# Nanobody swaps against an archaeal exosome protein

The target was an exosome protein, or possibly one domain of it, from an unclassified Candidatus Bathyarchaeota archaeon.

Target sequence: MPRNPRDLVEIEAYAHATEDPDRVKAAIENILPERFKGNVVYIREKLEGHYGNPIIVYRVNVENASEEFLLSLLERMSWEDKVSLRRNLDMHIGRHKILYLRFDKQEAYLGRLRAGYSDPICVRLKLKPHVFKKLPSLLELEGG

Starting nanobody: EVQLVESGGGLVQAGGSLRLSCVASGITDGLDFMAWYRQPPGNERDWVATIWGTSTLYADSVKGRFTVSRDNAKNTLYLQMNSLEPEDTATYYCWDFLNGIWGQGTLVTVSS

This is the structural model for those sequences.
């Protein structure tokens, strides 16, 4: 029997030496669906940048919640960003049926989910097969 | 390994029709997650149509005029283009979501 595909949410964001790590963490908190706020484990790793400046990487892993995360994120994303996601789906689907979403850190800190590609909060959703297959209908849930 | 080769492009008058083909080699699981994109001259590549399992999706600019389909026995993805407009002029590419590969493209030119 094939093993179940993992149902996994992975979130990663960097706090560079000039950024306040607490604000980056708060930005990640604002991305989480409400029931997960304050209820996830942050993996914090300190790296050294080019000039020896510290860089902090935050990672959050949540099992068995990828569909809930996806629906929460799609509900909160702007219409413009959802249209862009549909039009650029080639950039958002990877091997092993992983959906990649990228959010602007500053907008997330302010409580808004906006697509961002320069030093973003990265969200990777490993979806169960049946969720992956219905992704087109999920992307159309909200009217233009 | 997996290769995509588009064909069927050419010069066609406005209002005409054209059928593009994308032949996939090395795929063993069928063509369940595929798309067509196009790149107009001097512009960025833009989404046209997607097959996703049993579902199909279309960009607003081509709905009702274009139909995406597949023939799994021939490992071929098709794009039927009707009522062509000069704005449809572009190089058309097929995309395989699961393998992350593009074809080489086929040029479609629609004359006014």
């Amino acid at each position: 029997m094939p093993r179940n595909p993992r149902d996994l949410v992975e979130i990663e964001a960097y706090a560079h030496a000039t950024e306040d790590p607490d604000r980056v963490k708060a930005a990640i908190e604002n991305i989480l669906p409400e029931r997960f706020k304050g209820n996830v484990v942050y993996i914090r790793e300190k790296l050294e940048g080019h000039y020896g400046n510290p860089i902090i990487v935050y990672r959050v892993n949540v099992e068995n919640a990828s569909e809930e995360f996806l629906l929460s994120l799609l509900e909160r994303m702007s219409w413009e960003d959802k249209v862009s996601l549909r039009r650029n789906l080639d950039m958002h689907i990877g091997r092993h049926k992983i959906l990649y979403l990228r959010f602007d850190k500053q907008e997330a800190y302010l409580g808004r989910l906006r697509a961002g590609y320069s030093d973003p909060i990265c969200v990777r959703l490993k979806l169960k097969p049946h969720v992956f297959k219905k992704l087109p209908s999920l992307l159309e849930l909200e009217g233009g | 390994e997996v290769q995509l080769v588009e064909s069927g492009g050419g010069l066609v008058q406005a209002g005409g029709s054209l059928r593009l083909s994308c032949v996939a080699s090395g795929i063993t699981d069928g063509l369940d997650f595929m798309a067509w994109y196009r790149q107009p001259p001097g512009n960025e590549r833009d989404w046209v149509a997607t097959i996703w399992g049993t579902s199909t999706l279309y960009a607003d600019s081509v709905k009702g005029r274009f139909t995406v389909s597949r023939d799994n026995a021939k490992n071929t993805l098709y794009l039927q283009m009707n009522s062509l407009e000069p704005e449809d002029t572009a190089t058309y590419y097929c995309w395989d979501f699961l393998n992350g590969i593009w074809g080489q493209g086929t040029l479609v030119t629609v004359s006014s």

The site spanned the target's helical residues R86 to D90 and F132 to S137, the strand from I93 to K97, and loop residue E140. Numbering runs sequentially along each chain, without an antibody scheme. All structures and outcomes here were predicted rather than measured, and real binding may differ.

Each trial altered the working design, meaning the best so far. Swaps always refer to the nanobody.

## 1. L57D

In CDR2, L57 packed against target P136. With L57D, predicted binding weakened sharply relative to the starting design. No reliable pose emerged, so the contacts offered no explanation.

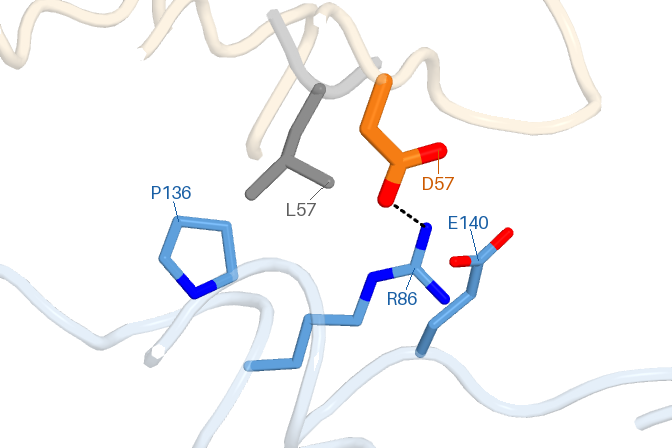
L57D near target R86, P136 and E140, with the old side chain gray, the new one orange and target residues blue. The close-ups each come from a single predicted structure, whose polar contacts are dashed; some don't hold up in repeat predictions, and the text doesn't count them.

## 2. L57F and F97L

L57 touched target P136, while F97 in CDR3 lay against target L89, D90 and I93. The model suggested that the pair greatly hindered recognition. The nanobody could not be placed confidently, and neither swap could be singled out.

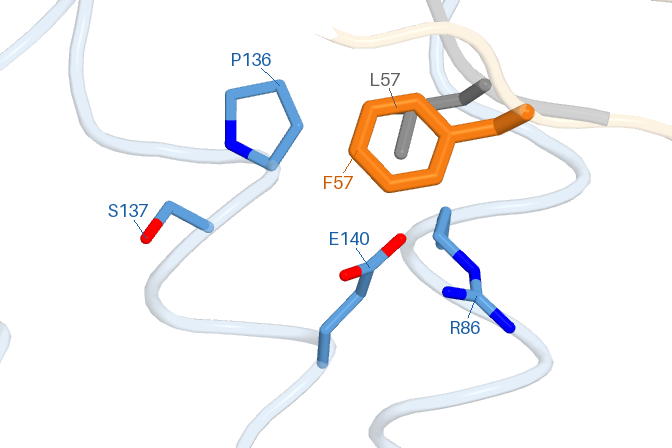
L57F near target R86, P136, S137 and E140.

## 3. G53D

G53 in CDR2 had no steady target contact. With aspartate there, the nanobody was expected to bind more strongly, and G53D entered the working design. D53 packed against target K133, probably helped by their opposite charges. Nanobody K63 also no longer sat near the like-charged target R86.

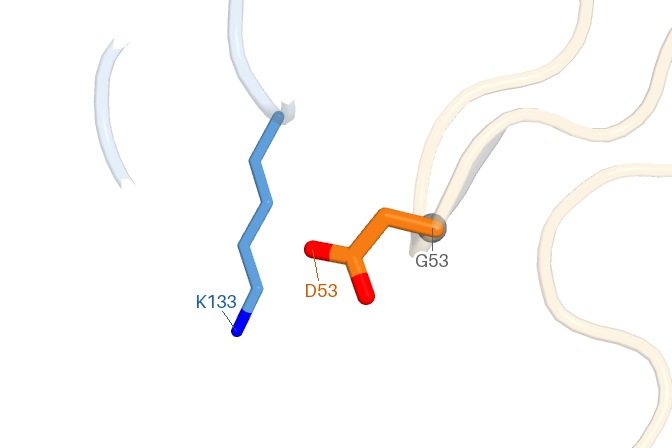
G53D beside target K133.

## 4. W52F

W52 in CDR2 touched target L89, I93, F132, K133, L135 and P136, and hydrogen-bonded to the F132 backbone. W52F left the modelled hold much looser, with no dependable pose. Phenylalanine is smaller and cannot donate that bond, which may have mattered in this design.

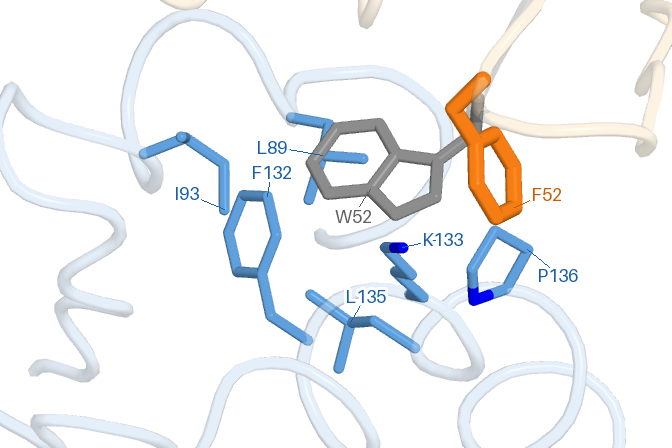
W52F laid onto the earlier pose, among target L89, I93, F132, K133, L135 and P136.

## 5. F97L

F97 covered target L89, D90 and I93. Changing it alone to leucine greatly weakened predicted binding. L97 kept only D90, while the framework lost D46's salt bridge to target R87 and W102's contact with target D90. Leucine was probably too small to reach the two hydrophobic residues.

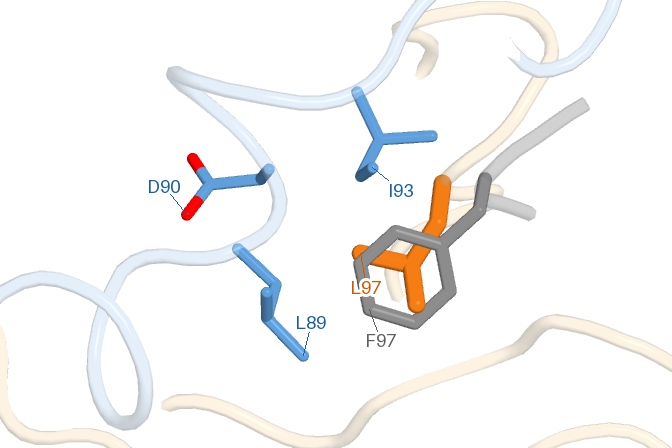
F97L beside target L89, D90 and I93.

## 6. D53K

D53 rested against target K133. The model indicated that D53K severely hindered recognition, and it found no convincing pose. Repulsion between the two lysines was a likely cause, consistent with the earlier gain from aspartate.

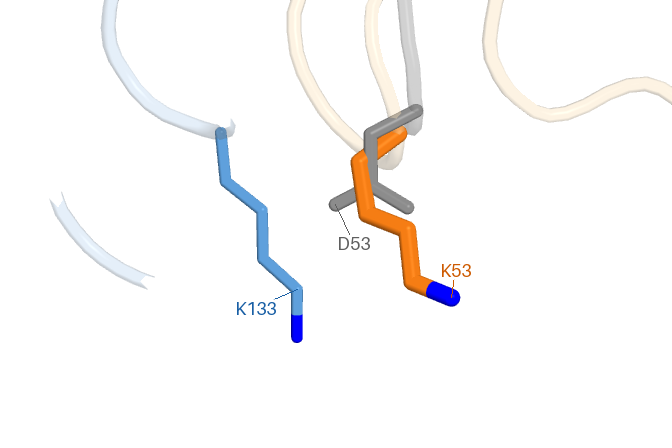
D53K beside target K133.

## 7. L57I and F97G

L57 touched target P136, and F97 touched target L89, D90 and I93. With both swapped, the nanobody was expected to bind far less strongly.

I57 kept P136 and added target R86, but G97 only grazed I93. Nanobody F33 reached I93, while W52 lost both that contact and its hydrogen bond, and D46 lost its salt bridge. Removing the ring at 97 was a plausible cause, given trial 5, though the swaps were not separated.

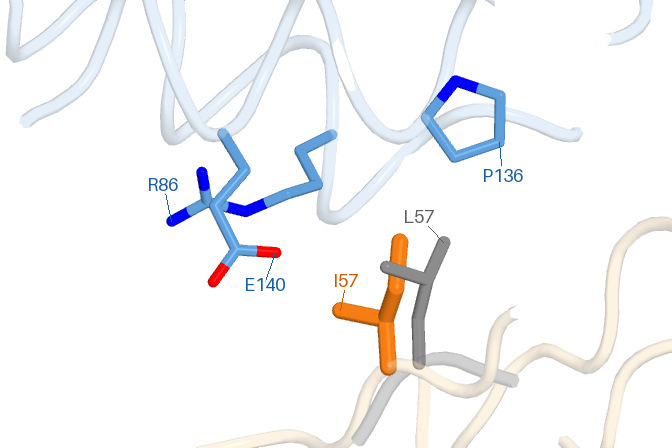
L57I near target R86, P136 and E140.

## 8. F33A

F33 in CDR1 packed against target F132. F33A left the computed hold much looser. Alanine made no steady contact, suggesting that the meeting of the two aromatic rings had been an important support.

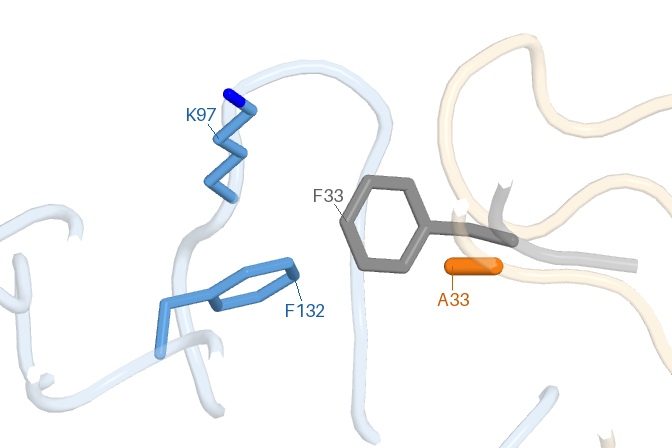
F33A near target K97 and F132.

## 9. L57D

L57 still touched target P136, but the working design now carried D53. Predicted binding improved with L57D, and the swap was kept.

D57 formed a salt bridge with target R86, and the backbone of nanobody Y58 hydrogen-bonded to the same arginine, although K63 again sat near it. Only G53D distinguished this variant from that of trial 1, so D53 may have steadied the loop enough for the bridge to form.

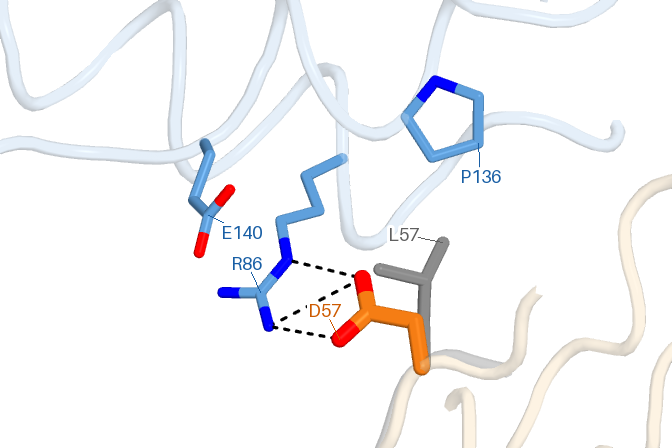
L57D near target R86, P136 and E140.

## 10. W52F and S55V

W52 now touched target I93, F132, K133, L135 and P136 and retained its hydrogen bond, while S55 in CDR2 had no steady contact. The model suggested that the pair enhanced recognition, and both joined the working design.

F52 kept all five packing partners without the bond. V55 added target P136 and S137, and nanobody F33 gained target K133. Valine's packing, or the D57 acquired since trial 4, may have made the smaller ring acceptable, but neither new swap could be credited alone.

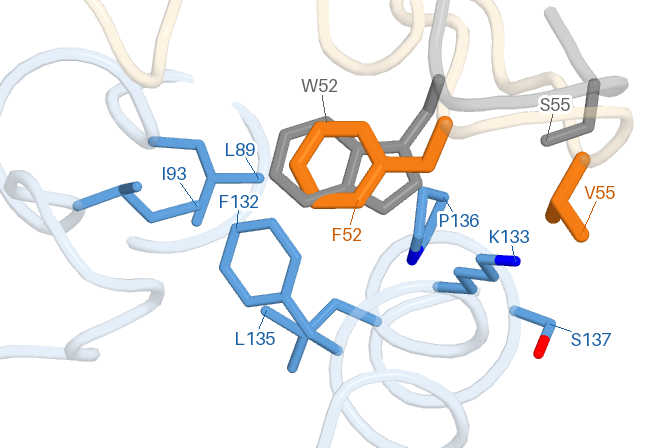
W52F and S55V among target L89, I93, F132, K133, L135, P136 and S137.

## 11. L98I

L98 in CDR3 lay against target K97 and F132. With isoleucine, the nanobody was expected to bind about as strongly, and the working design kept leucine. I98 retained K97 but lost F132, suggesting that similar hydrophobic bulk was enough.

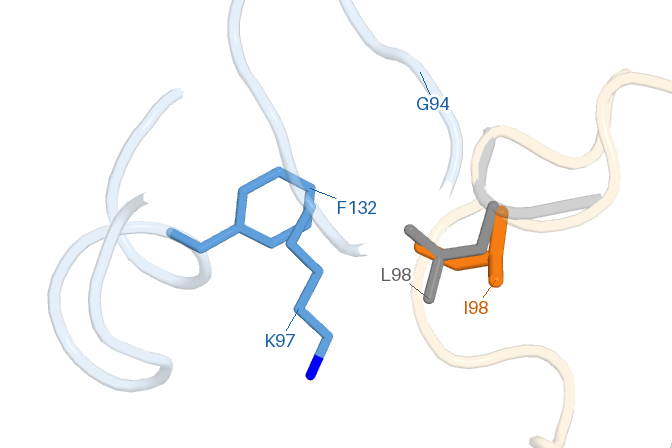
L98I near target G94, K97 and F132.

## 12. F52L

F52 touched target I93, F132, K133, L135 and P136. F52L left the predicted hold far looser. Leucine lost I93 and L135, so an aromatic ring was probably needed to span this patch from strand to helix.

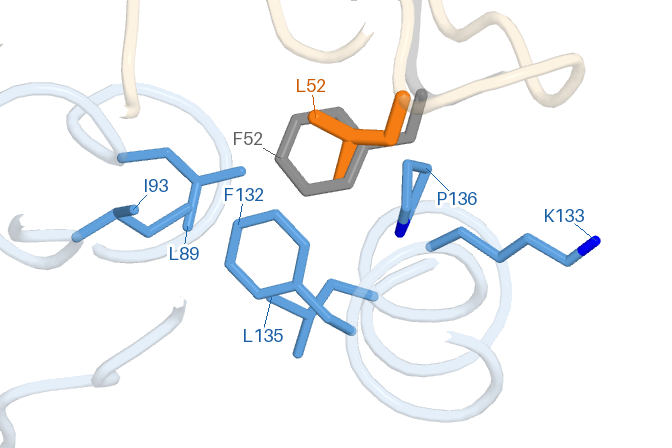
F52L among target L89, I93, F132, K133, L135 and P136.

## 13. L98G

L98 packed against target K97 and F132. With L98G, computed binding weakened greatly and no trustworthy pose remained. Unlike isoleucine, glycine offers no side chain to pack, and it may also have made CDR3 too flexible.

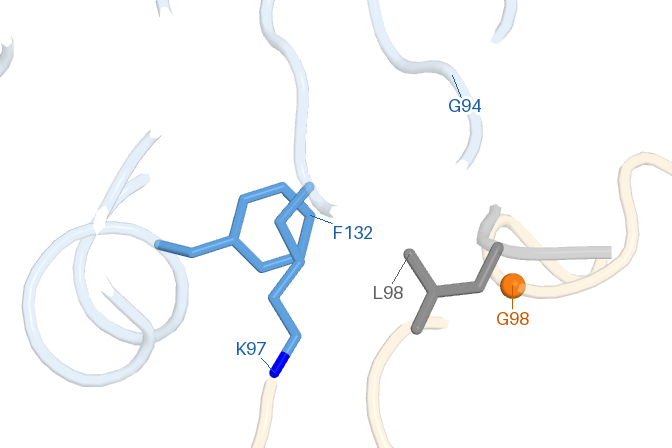
L98G laid onto the earlier pose, near target G94, K97 and F132.

## 14. D57Q and L98Y

D57 formed a salt bridge with target R86 and sat near the like-charged target E140, while L98 touched target K97 and F132. The model suggested that these swaps together badly hindered recognition, leaving the pose unresolved. Glutamine lacks the charge for a salt bridge and tyrosine might have crowded the site, but their effects could not be told apart.

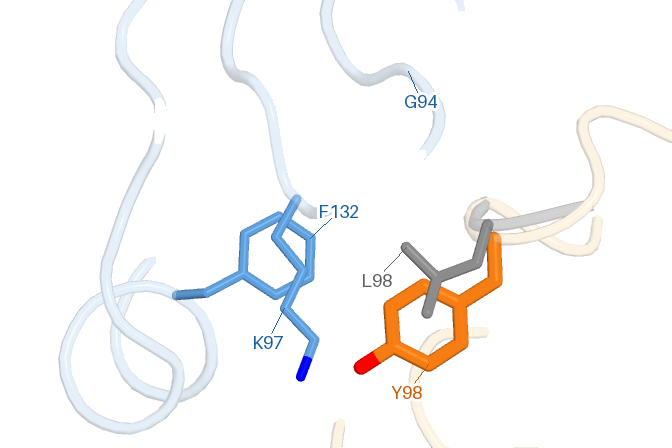
L98Y laid onto the earlier pose, near target G94, K97 and F132.

## 15. D29Y and V55L

D29 in CDR1 had no steady contact, and V55 packed against target P136 and S137. With both swapped, the nanobody was expected to bind far less strongly.

The pose shifted, Y29 found no steady partner, and L55 only brushed S137. Nanobody F33 lost target K97 and D46 lost its salt bridge, though D57 no longer sat near target E140. The longer leucine may have fitted poorly, but an indirect effect of D29Y remained possible.

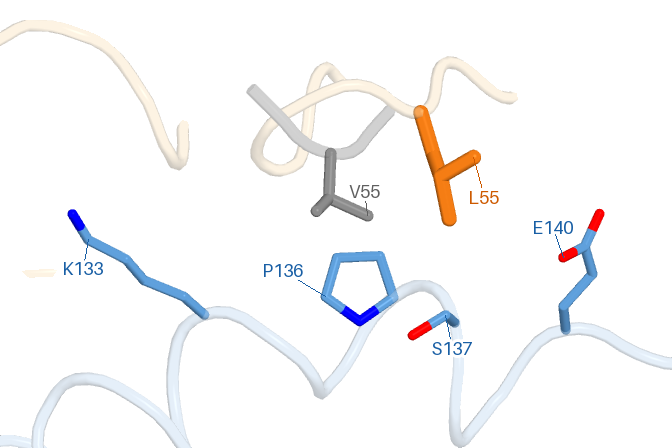
V55L near target K133, P136, S137 and E140.

## The final design

The best design came from trial 10 and carried W52F, G53D, S55V and L57D, all in CDR2.

Final nanobody: EVQLVESGGGLVQAGGSLRLSCVASGITDGLDFMAWYRQPPGNERDWVATIFDTVTDYADSVKGRFTVSRDNAKNTLYLQMNSLEPEDTATYYCWDFLNGIWGQGTLVTVSS

It was predicted to bind far better than the start, with moderate confidence in the interface. In its modelled complex, D53 formed a salt bridge with target K133, and K63 formed one with target E140.

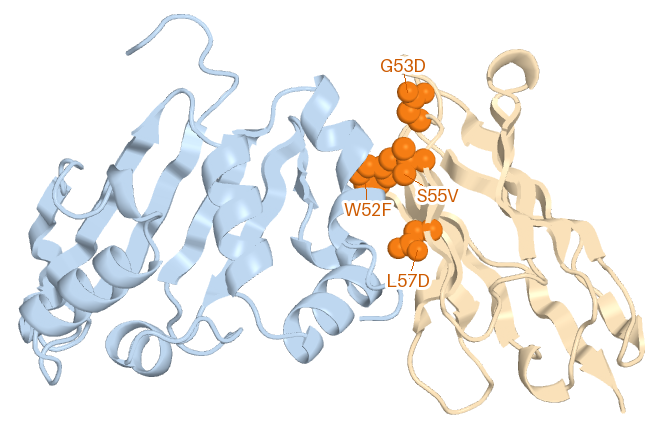
The final complex, with the target pale blue, the nanobody pale orange and side chains that differ from the start as orange spheres.

## What the target wants from a binder

The predictions favored aromatic rings at three nanobody positions: 33 against target F132, 52 across target I93 and the F132 to P136 stretch, and 97 over target L89, D90 and I93. Leucine or isoleucine suited 98, beside target K97. Valine at 55 met target P136 and S137, though it was only introduced alongside F52.

They also favored aspartates at 53 and 57, facing target K133 and R86, with D57 helping only once D53 was present. In the framework, Y37 and W102 met target D90, as did W95 of CDR3, while D46 and W47 met target R87. None of these five was swapped.

The changes to avoid, by these predictions, were lysine at 53, glycine at 98 and small or aliphatic replacements for the three rings. Context mattered too, since L57D and W52F each scored poorly in an earlier design yet belonged to the final one.